Researcher: The target is a helix-hairpin-helix domain-containing protein from Ferrimonas lipolytica, and the binder is a nanobody.

The target sequence is: MSADKGTTTAAVKAPVSATSKAQSSKNRVNINSASATQLANGLTGIGAKKAQAIVEFRSTHGKFKNINELSKVKGIGAELIAKNIERIAL

The starting nanobody is: QVQLAESGGGLVQPGGSLRLSCSASGGISILYRMGWYRQAPGKQRELVASILITGSGRTNYADSVKGRFTISRDNVEKRVYLEMNNLKPEDTAVYYCNAMGVYGEYWGQGTQVTVSS

Here is the predicted structure of the unmutated complex.
Amino acid sequence: MSADKGTTTAAVKAPVSATSKAQSSKNRVNINSASATQLANGLTGIGAKKAQAIVEFRSTHGKFKNINELSKVKGIGAELIAKNIERIAL
Amino acid sequence: QVQLAESGGGLVQPGGSLRLSCSASGGISILYRMGWYRQAPGKQRELVASILITGSGRTNYADSVKGRFTISRDNVEKRVYLEMNNLKPEDTAVYYCNAMGVYGEYWGQGTQVTVSS
């Protein structure tokens, strides 16, 4: 596993509960930088099409600023986000 | 629309115990964390305990309550409990159920806990 670079982008504050990574028993995937393959492998209920939709969304609209913006991606609703809350980093 | 209902507050002697309960109803599938905050007169509202209601059930506690309070969840009913043991006068406060969802926070109306000799 490579060094965790996620803290560079969020340098001014610690993650809140939606982005907590300290005690997750599983790897988290950064929705602003991960490839479609990494997203599909790391998020439950998100396959290749939804993962590609995430990448396309952030490419078109800019980086996600908060977790709820992920619900704007086609095929990704708030329920799916809530189920993956421990697996998502920004 | 998410609604939170608290119960279990009351008056108790120092050293005593209480159990708070909070149920969530409405669009609860968007919620991922529930917990308890408290506010004593003249003080800011502070986190007491929280628990993830999706995934691992990971808990978080304020230092002042560690070892005395236990938060737990009922995943079927979307309900959380706060077992409060060895209560102290400084635990006196209004306790609020809190839930965090994808779109933000939700709050209950609060239940009074008074610890008095």
């Amino acid at each position: 596993m490579s060094a965790d670079k996620g803290t560079t982008t969020a340098a001014v504050k610690a993650p809140v509960s939606a982005t907590s990574k300290a005690q997750s028993s599983k790897n988290r995937v950064n929705i602003n930088s991960a490839s479609a393959t990494q997203l599909a492998n790391g998020l439950t209920g998100i396959g290749a099409k939804k993962a590609q939709a995430i990448v396309e969304f952030r490419s078109t609209h800019g980086k996600f600023k908060n977790i709820n913006e992920l619900s704007k991606v086609k095929g990704i609703g708030a329920e799916l986000i809530a189920k993956n809350i421990e697996r998502i980093a920004l | 629309q998410v609604q939170l209902a608290e119960s279990g507050g009351g008056l108790v002697q120092p050293g005593g115990s209480l159990r708070l309960s909070c149920s969530a109803s409405g669009g609860i599938s968007i919620l991922y964390r529930m917990g308890w905050y408290r506010q004593a007169p003249g003080k800011q509202r502070e986190l007491v305990a929280s628990i993830l209601i999706t995934g691992s059930g990971r808990t978080n506690y304020a230092d002042s309550v560690k070892g005395r309070f236990t938060i737990s969840r009922d995943n079927v009913e979307k309900r959380v409990y706060l077992e409060m043991n060895n209560l102290k006068p400084e635990d006196t406060a209004v306790y609020y159920c809190n839930a965090m969802g994808v779109y933000g926070e939700y709050w209950g109306q609060g239940t009074q806990v008074t610890v008095s000799s």

Where do they meet?

Modeller: On a mostly helical surface that includes the target's Ile67, Asn68 and much of the stretch from Ala78 to Glu86. All three of the nanobody's binding loops, CDR1, CDR2 and CDR3, reach it. Numbering is sequential along each chain and follows no antibody scheme. Every structure here, and every gain, loss or lack of effect, is computed rather than measured.

Researcher: What do Ser29Arg in CDR1 and Tyr103Phe in CDR3 do together?

Modeller: This mutant is predicted to bind more tightly. Like the serine, Arg29 lies against the target's Glu79, but its positive charge adds a salt bridge. Phe103 keeps the tyrosine's contacts with target Asn68 and Ala78. The pair alone cannot show which change matters. Both enter the parent, the best design so far, against which each new mutant is compared.

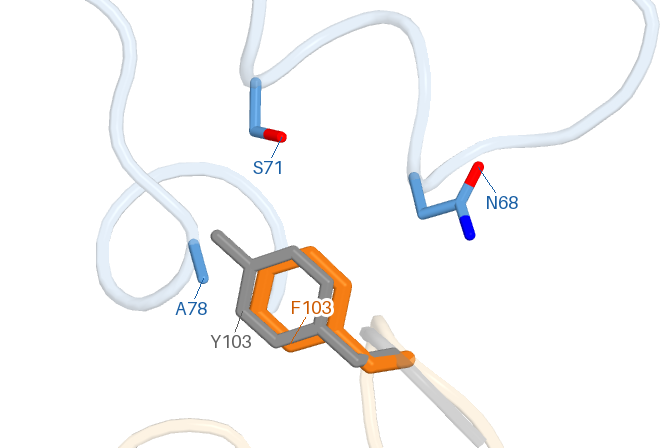
Tyr103Phe, with the old side chain gray, the new one orange, and target Asn68, Ser71 and Ala78 blue. Dashes in these pictures mark polar contacts in a single prediction; the text goes by what most predictions agree on, which may be fewer bonds.

Researcher: What about Val102Thr in CDR3?

Modeller: It is predicted to bind much more weakly. Val102 nestles among the target's Asn68, Ala78, Ile81 and Ala82, whereas the mutant cannot be placed reliably. Threonine has nearly the same shape but swaps a methyl for a hydroxyl, which probably suits this largely nonpolar patch poorly.

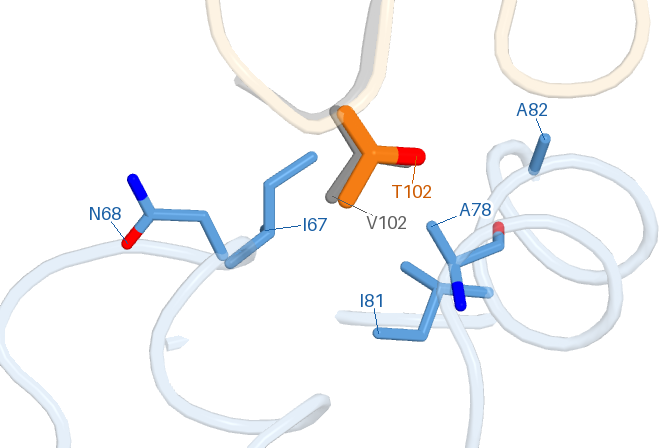
Val102Thr among target Ile67, Asn68, Ala78, Ile81 and Ala82.

Researcher: And Tyr32Leu in CDR1?

Modeller: That mutant is also predicted to bind far more weakly. The parent's tyrosine rests on target Ile67, Ala82 and Ile85, and with leucine no trustworthy arrangement emerges. Leucine is hydrophobic, but may lack the reach and flat face to cover that surface.

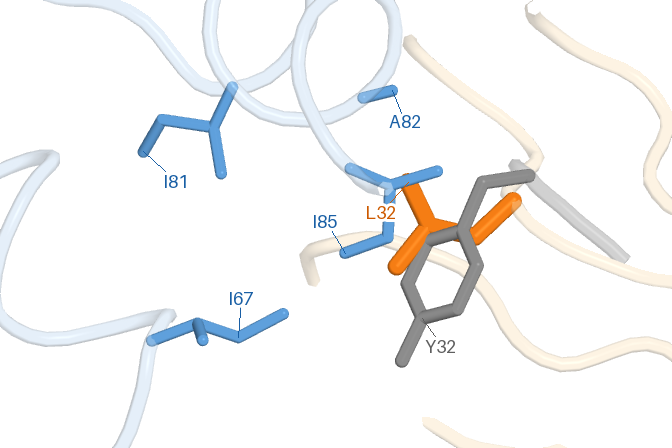
Tyr32Leu beside target Ile67, Ile81, Ala82 and Ile85.

Researcher: How does Tyr32Ile compare with the parent?

Modeller: Again, binding is predicted to be much weaker. The complex is too uncertain to say what replaces the ring's contacts. Two aliphatic substitutes faring alike suggests that hydrophobicity alone is not enough here, and Tyr32 stays.

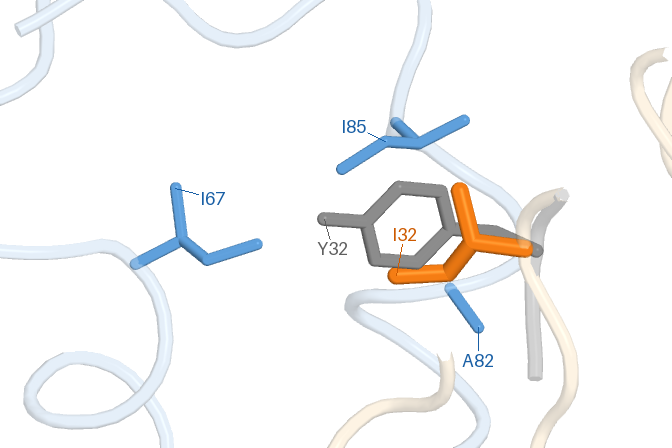
Tyr32Ile beside target Ile67, Ala82 and Ile85.

Researcher: What happens with Ile53Ser in CDR2?

Modeller: The mutant is expected to bind more weakly. Neither side chain touches the target steadily. The binder's Arg58 no longer sits near the target's Arg28, but separating like charges should if anything help, so the contacts do not explain the loss.

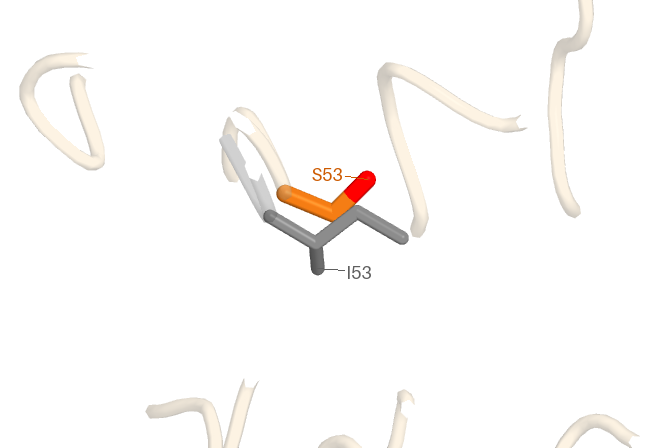
Ile53Ser, with no target residue near enough to draw.

Researcher: Suppose position 103 goes back, with Phe103Tyr?

Modeller: Predicted binding is about the same. Either ring lies against target Asn68 and Ala78, although the nanobody shifts and its Arg58 leaves the target's Arg28. Since the hydroxyl makes little difference, Ser29Arg probably supplies the earlier gain. The parent keeps Phe103.

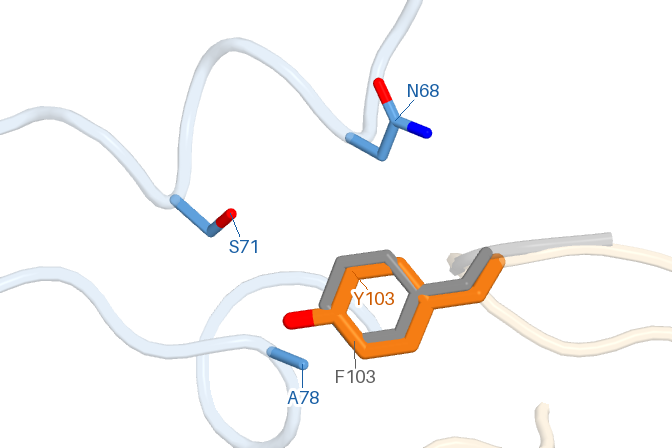
Phe103Tyr near target Asn68, Ser71 and Ala78.

Researcher: What comes of pairing Gly55Arg with Ser56Arg in CDR2?

Modeller: The double mutant is predicted to bind much more weakly. In the parent, Gly55 grazes the target's Glu86 and Ser56 hydrogen-bonds to it through both backbone and side chain. The mutant has no dependable placement. Arginines might seem to suit a glutamate, but their bulk, or the loss of glycine's flexibility, may spoil this close fit. Neither change can be singled out.

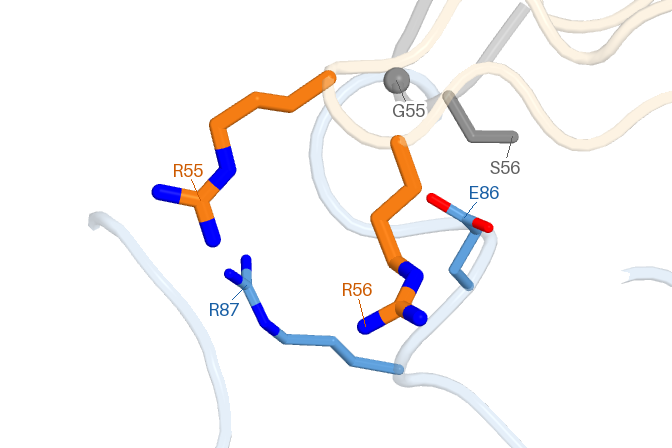
Gly55Arg and Ser56Arg near target Glu86 and Arg87.

Researcher: And Ile28Thr in CDR1?

Modeller: It is predicted to bind about as tightly as the parent. Neither residue makes lasting contact with the target, which fits the indifference to a smaller, more polar side chain. Ile28 is retained.

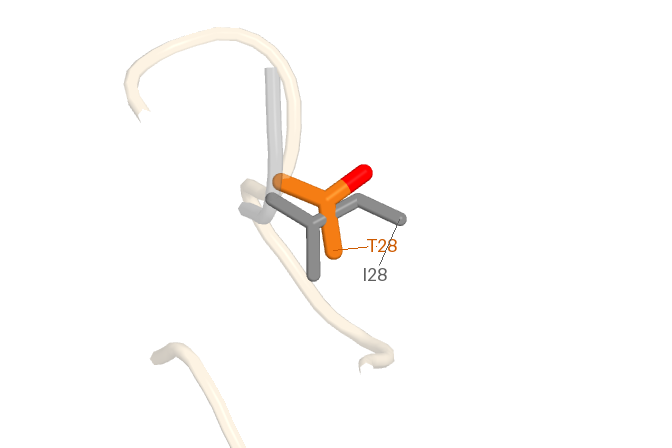
Ile28Thr, with no target residue within drawing range.

Researcher: What does Val102Leu do?

Modeller: It is predicted to bind far more weakly. Valine's fit against target Asn68, Ala78, Ile81 and Ala82 gives way to an uncertain complex. Leucine is nonpolar but longer and differently branched. Taken with threonine, this suggests the spot needs both valine's compact shape and its nonpolar character.

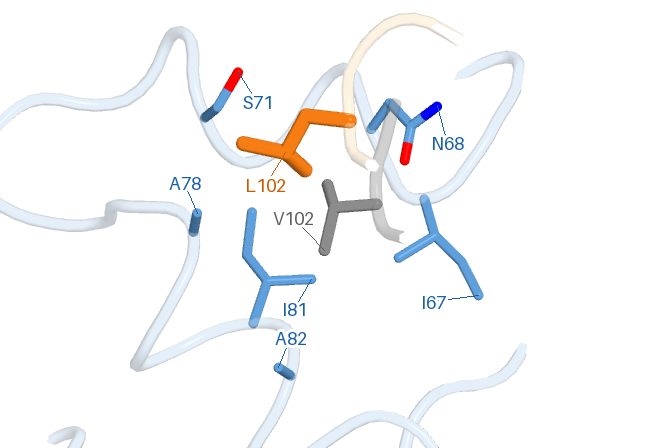
Val102Leu among target Ile67, Asn68, Ser71, Ala78, Ile81 and Ala82.

Researcher: How does Phe103Gln fare?

Modeller: The prediction is that it binds more weakly. The ring covers target Asn68 and Ala78, while glutamine only brushes Asn68. As phenylalanine and tyrosine both serve, a broad aromatic face seems to be what counts.

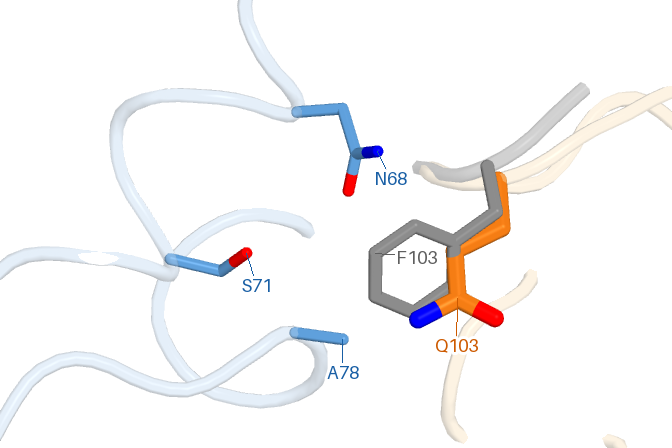
Phe103Gln near target Asn68, Ser71 and Ala78.

Researcher: What about Ile30Tyr in CDR1?

Modeller: This mutant is predicted to bind more weakly. Isoleucine leans on the target's Ala78, and tyrosine reaches Glu79 as well. Touching more of the target need not help, and the larger ring may be awkward to accommodate against this helix.

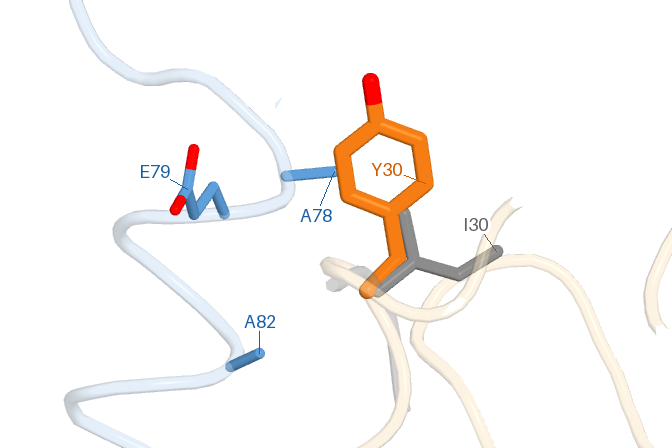
Ile30Tyr beside target Ala78, Glu79 and Ala82.

Researcher: And Ile30Trp?

Modeller: With tryptophan, the nanobody is predicted to bind much more weakly. Where isoleucine meets target Ala78, there is now no reliable structure to read. The penalty grows from tyrosine to tryptophan, which points to crowding, and neither is kept.

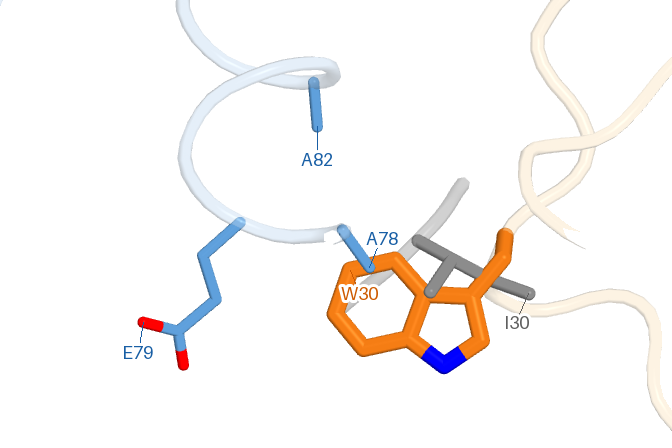
Ile30Trp beside target Ala78, Glu79 and Ala82.

Researcher: What is the effect of Leu52Phe in CDR2?

Modeller: It is predicted to bind more tightly, and becomes the parent. Leucine contacts only the target's Glu86, whereas phenylalanine also reaches Ile85, plausibly burying more nonpolar surface. The binder's Arg58 also parts from target Arg28, but that happens in other mutants without a gain, so the ring is the likelier cause.

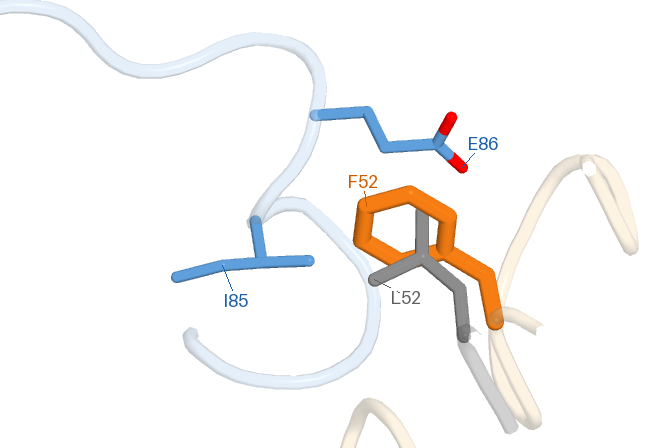
Leu52Phe next to target Ile85 and Glu86.

Researcher: How about Glu105Gln in CDR3?

Modeller: Predicted binding is essentially unchanged. Neither residue engages the target consistently, so the negative charge appears to matter little. The parent keeps Glu105.

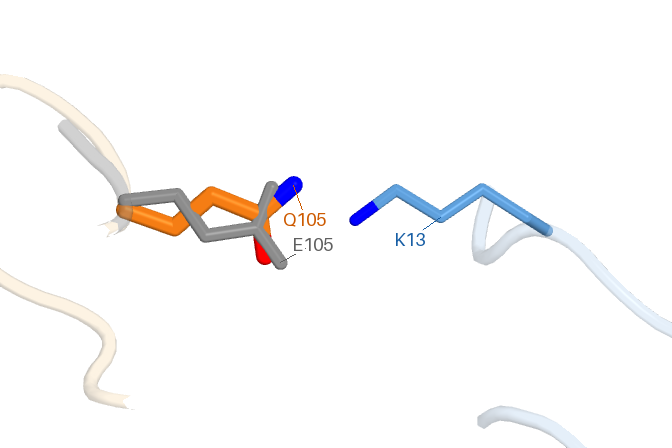
Glu105Gln shown with target Lys13.

Researcher: What happens with Thr54Trp in CDR2?

Modeller: The mutant is predicted to bind more weakly. Both residues sit against target Ala82 and Lys83, but only threonine hydrogen-bonds to the backbone of Ala82. The binder's Arg58 also returns to the vicinity of target Arg28. The lost bond is a likely cost, perhaps with some charge repulsion.

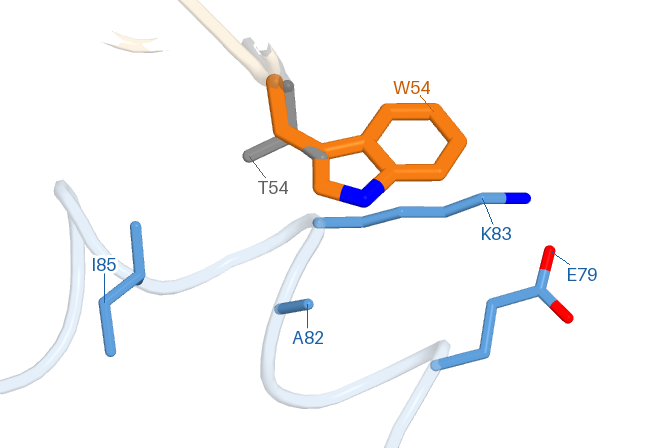
Thr54Trp near target Glu79, Ala82, Lys83 and Ile85.

Researcher: And Phe52Leu in CDR2 combined with Met100Lys in CDR3?

Modeller: That combination is predicted to bind far more weakly. Leu52 keeps target Glu86 but gives up Ile85, and the binder's Thr54 loses touch with target Lys83. Position 100 has no stable contact either way. Undoing the phenylalanine probably accounts for part of the drop. Lysine may add an indirect cost, but no mutant tests it alone.

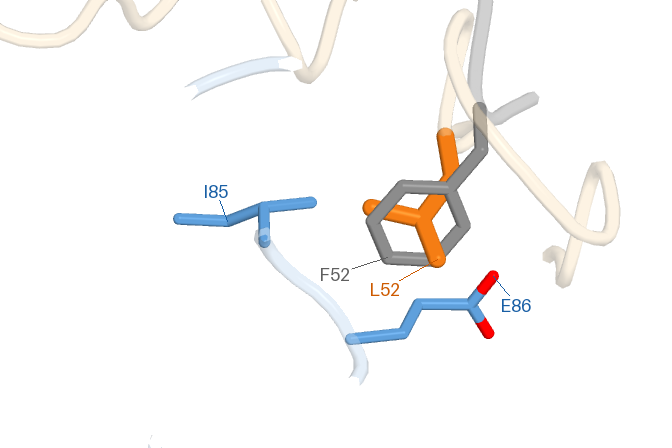
Phe52Leu next to target Ile85 and Glu86.

Researcher: What do Tyr32Arg and Thr54Ile do together?

Modeller: The mutant is expected to bind much more weakly, and its position on the target is unresolved. Arginine puts a charge where tyrosine covers the target's nonpolar Ala82 and Ile85, while isoleucine lacks threonine's hydroxyl for bonding to the Ala82 backbone. Either change, or both, could be responsible.

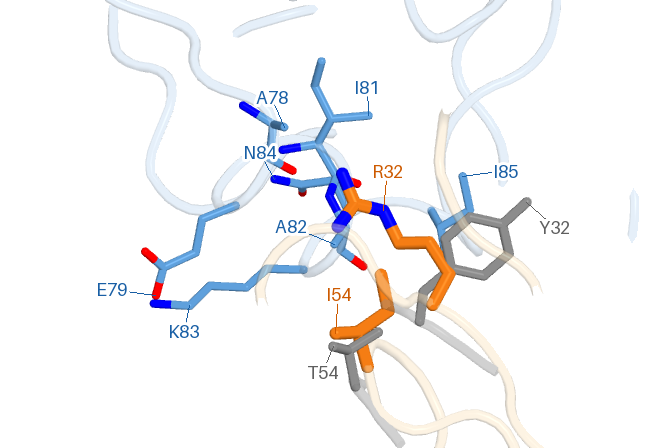
Tyr32Arg and Thr54Ile with target residues including Ile81, Ala82, Lys83 and Ile85.

Researcher: How does Ile30Ser fare?

Modeller: It is predicted to bind more tightly, and is carried forward. Isoleucine presses on target Ala78, whereas serine only skims Ala78 and Ala82. Lighter contact does not itself explain a gain, but alongside tyrosine and tryptophan it suggests that a small residue here lets the loop settle more comfortably.

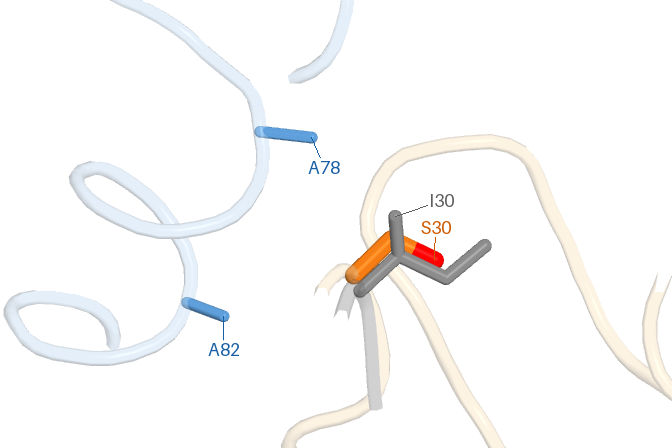
Ile30Ser beside target Ala78 and Ala82.

Researcher: What does Tyr32Leu do in this parent?

Modeller: Once more, the mutant is predicted to bind far more weakly. Tyrosine lies across target Ala82 and Ile85, and leucine yields no convincing complex. The gains at positions 30 and 52 apparently cannot make up for losing this ring.

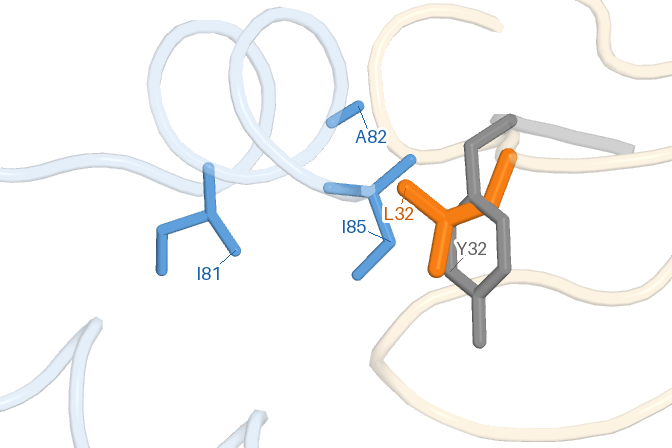
Tyr32Leu beside target Ile81, Ala82 and Ile85.

Researcher: Which design comes out best overall?

Modeller: The one carrying Ser29Arg, Ile30Ser, Leu52Phe and Tyr103Phe. It is predicted to bind much more tightly than the starting nanobody, and its interface is modelled with confidence.

Its sequence is: QVQLAESGGGLVQPGGSLRLSCSASGGIRSLYRMGWYRQAPGKQRELVASIFITGSGRTNYADSVKGRFTISRDNVEKRVYLEMNNLKPEDTAVYYCNAMGVFGEYWGQGTQVTVSS

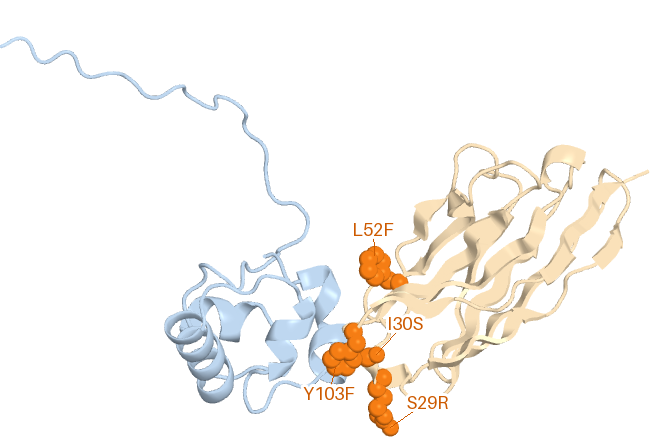
The whole final complex, with the target pale blue, the binder pale orange and the side chains that differ from the start as orange spheres.

Researcher: So what does this target want from a binder?

Modeller: The predictions favor a closely fitted nonpolar centre. The binder's Val102 sits against target Asn68, Ala78, Ile81 and Ala82, and aromatic rings cover the neighbouring surface: Tyr32 on target Ala82 and Ile85, Phe52 on target Ile85 and Glu86, and phenylalanine or tyrosine at 103 on target Ala78.

Around that centre they favor well-placed polar partners. The binder's Arg29 pairs with target Glu79, Thr54 bonds to the backbone of target Ala82, and Ser56 bonds to target Glu86. In the final model the binder's Arg58 also forms a salt bridge with Glu86 while lying near target Arg28, though no mutant changes that position. Position 30 does best with a small side chain, and the changes tried at 28 and 105 make little difference.

The predictions argue against bulky rings at binder positions 30 and 54, a polar or longer side chain at 102, leucine or isoleucine at 32, glutamine at 103, and paired arginines at 55 and 56. They also favor keeping Ile53 over serine, even though it has no steady contact with the target.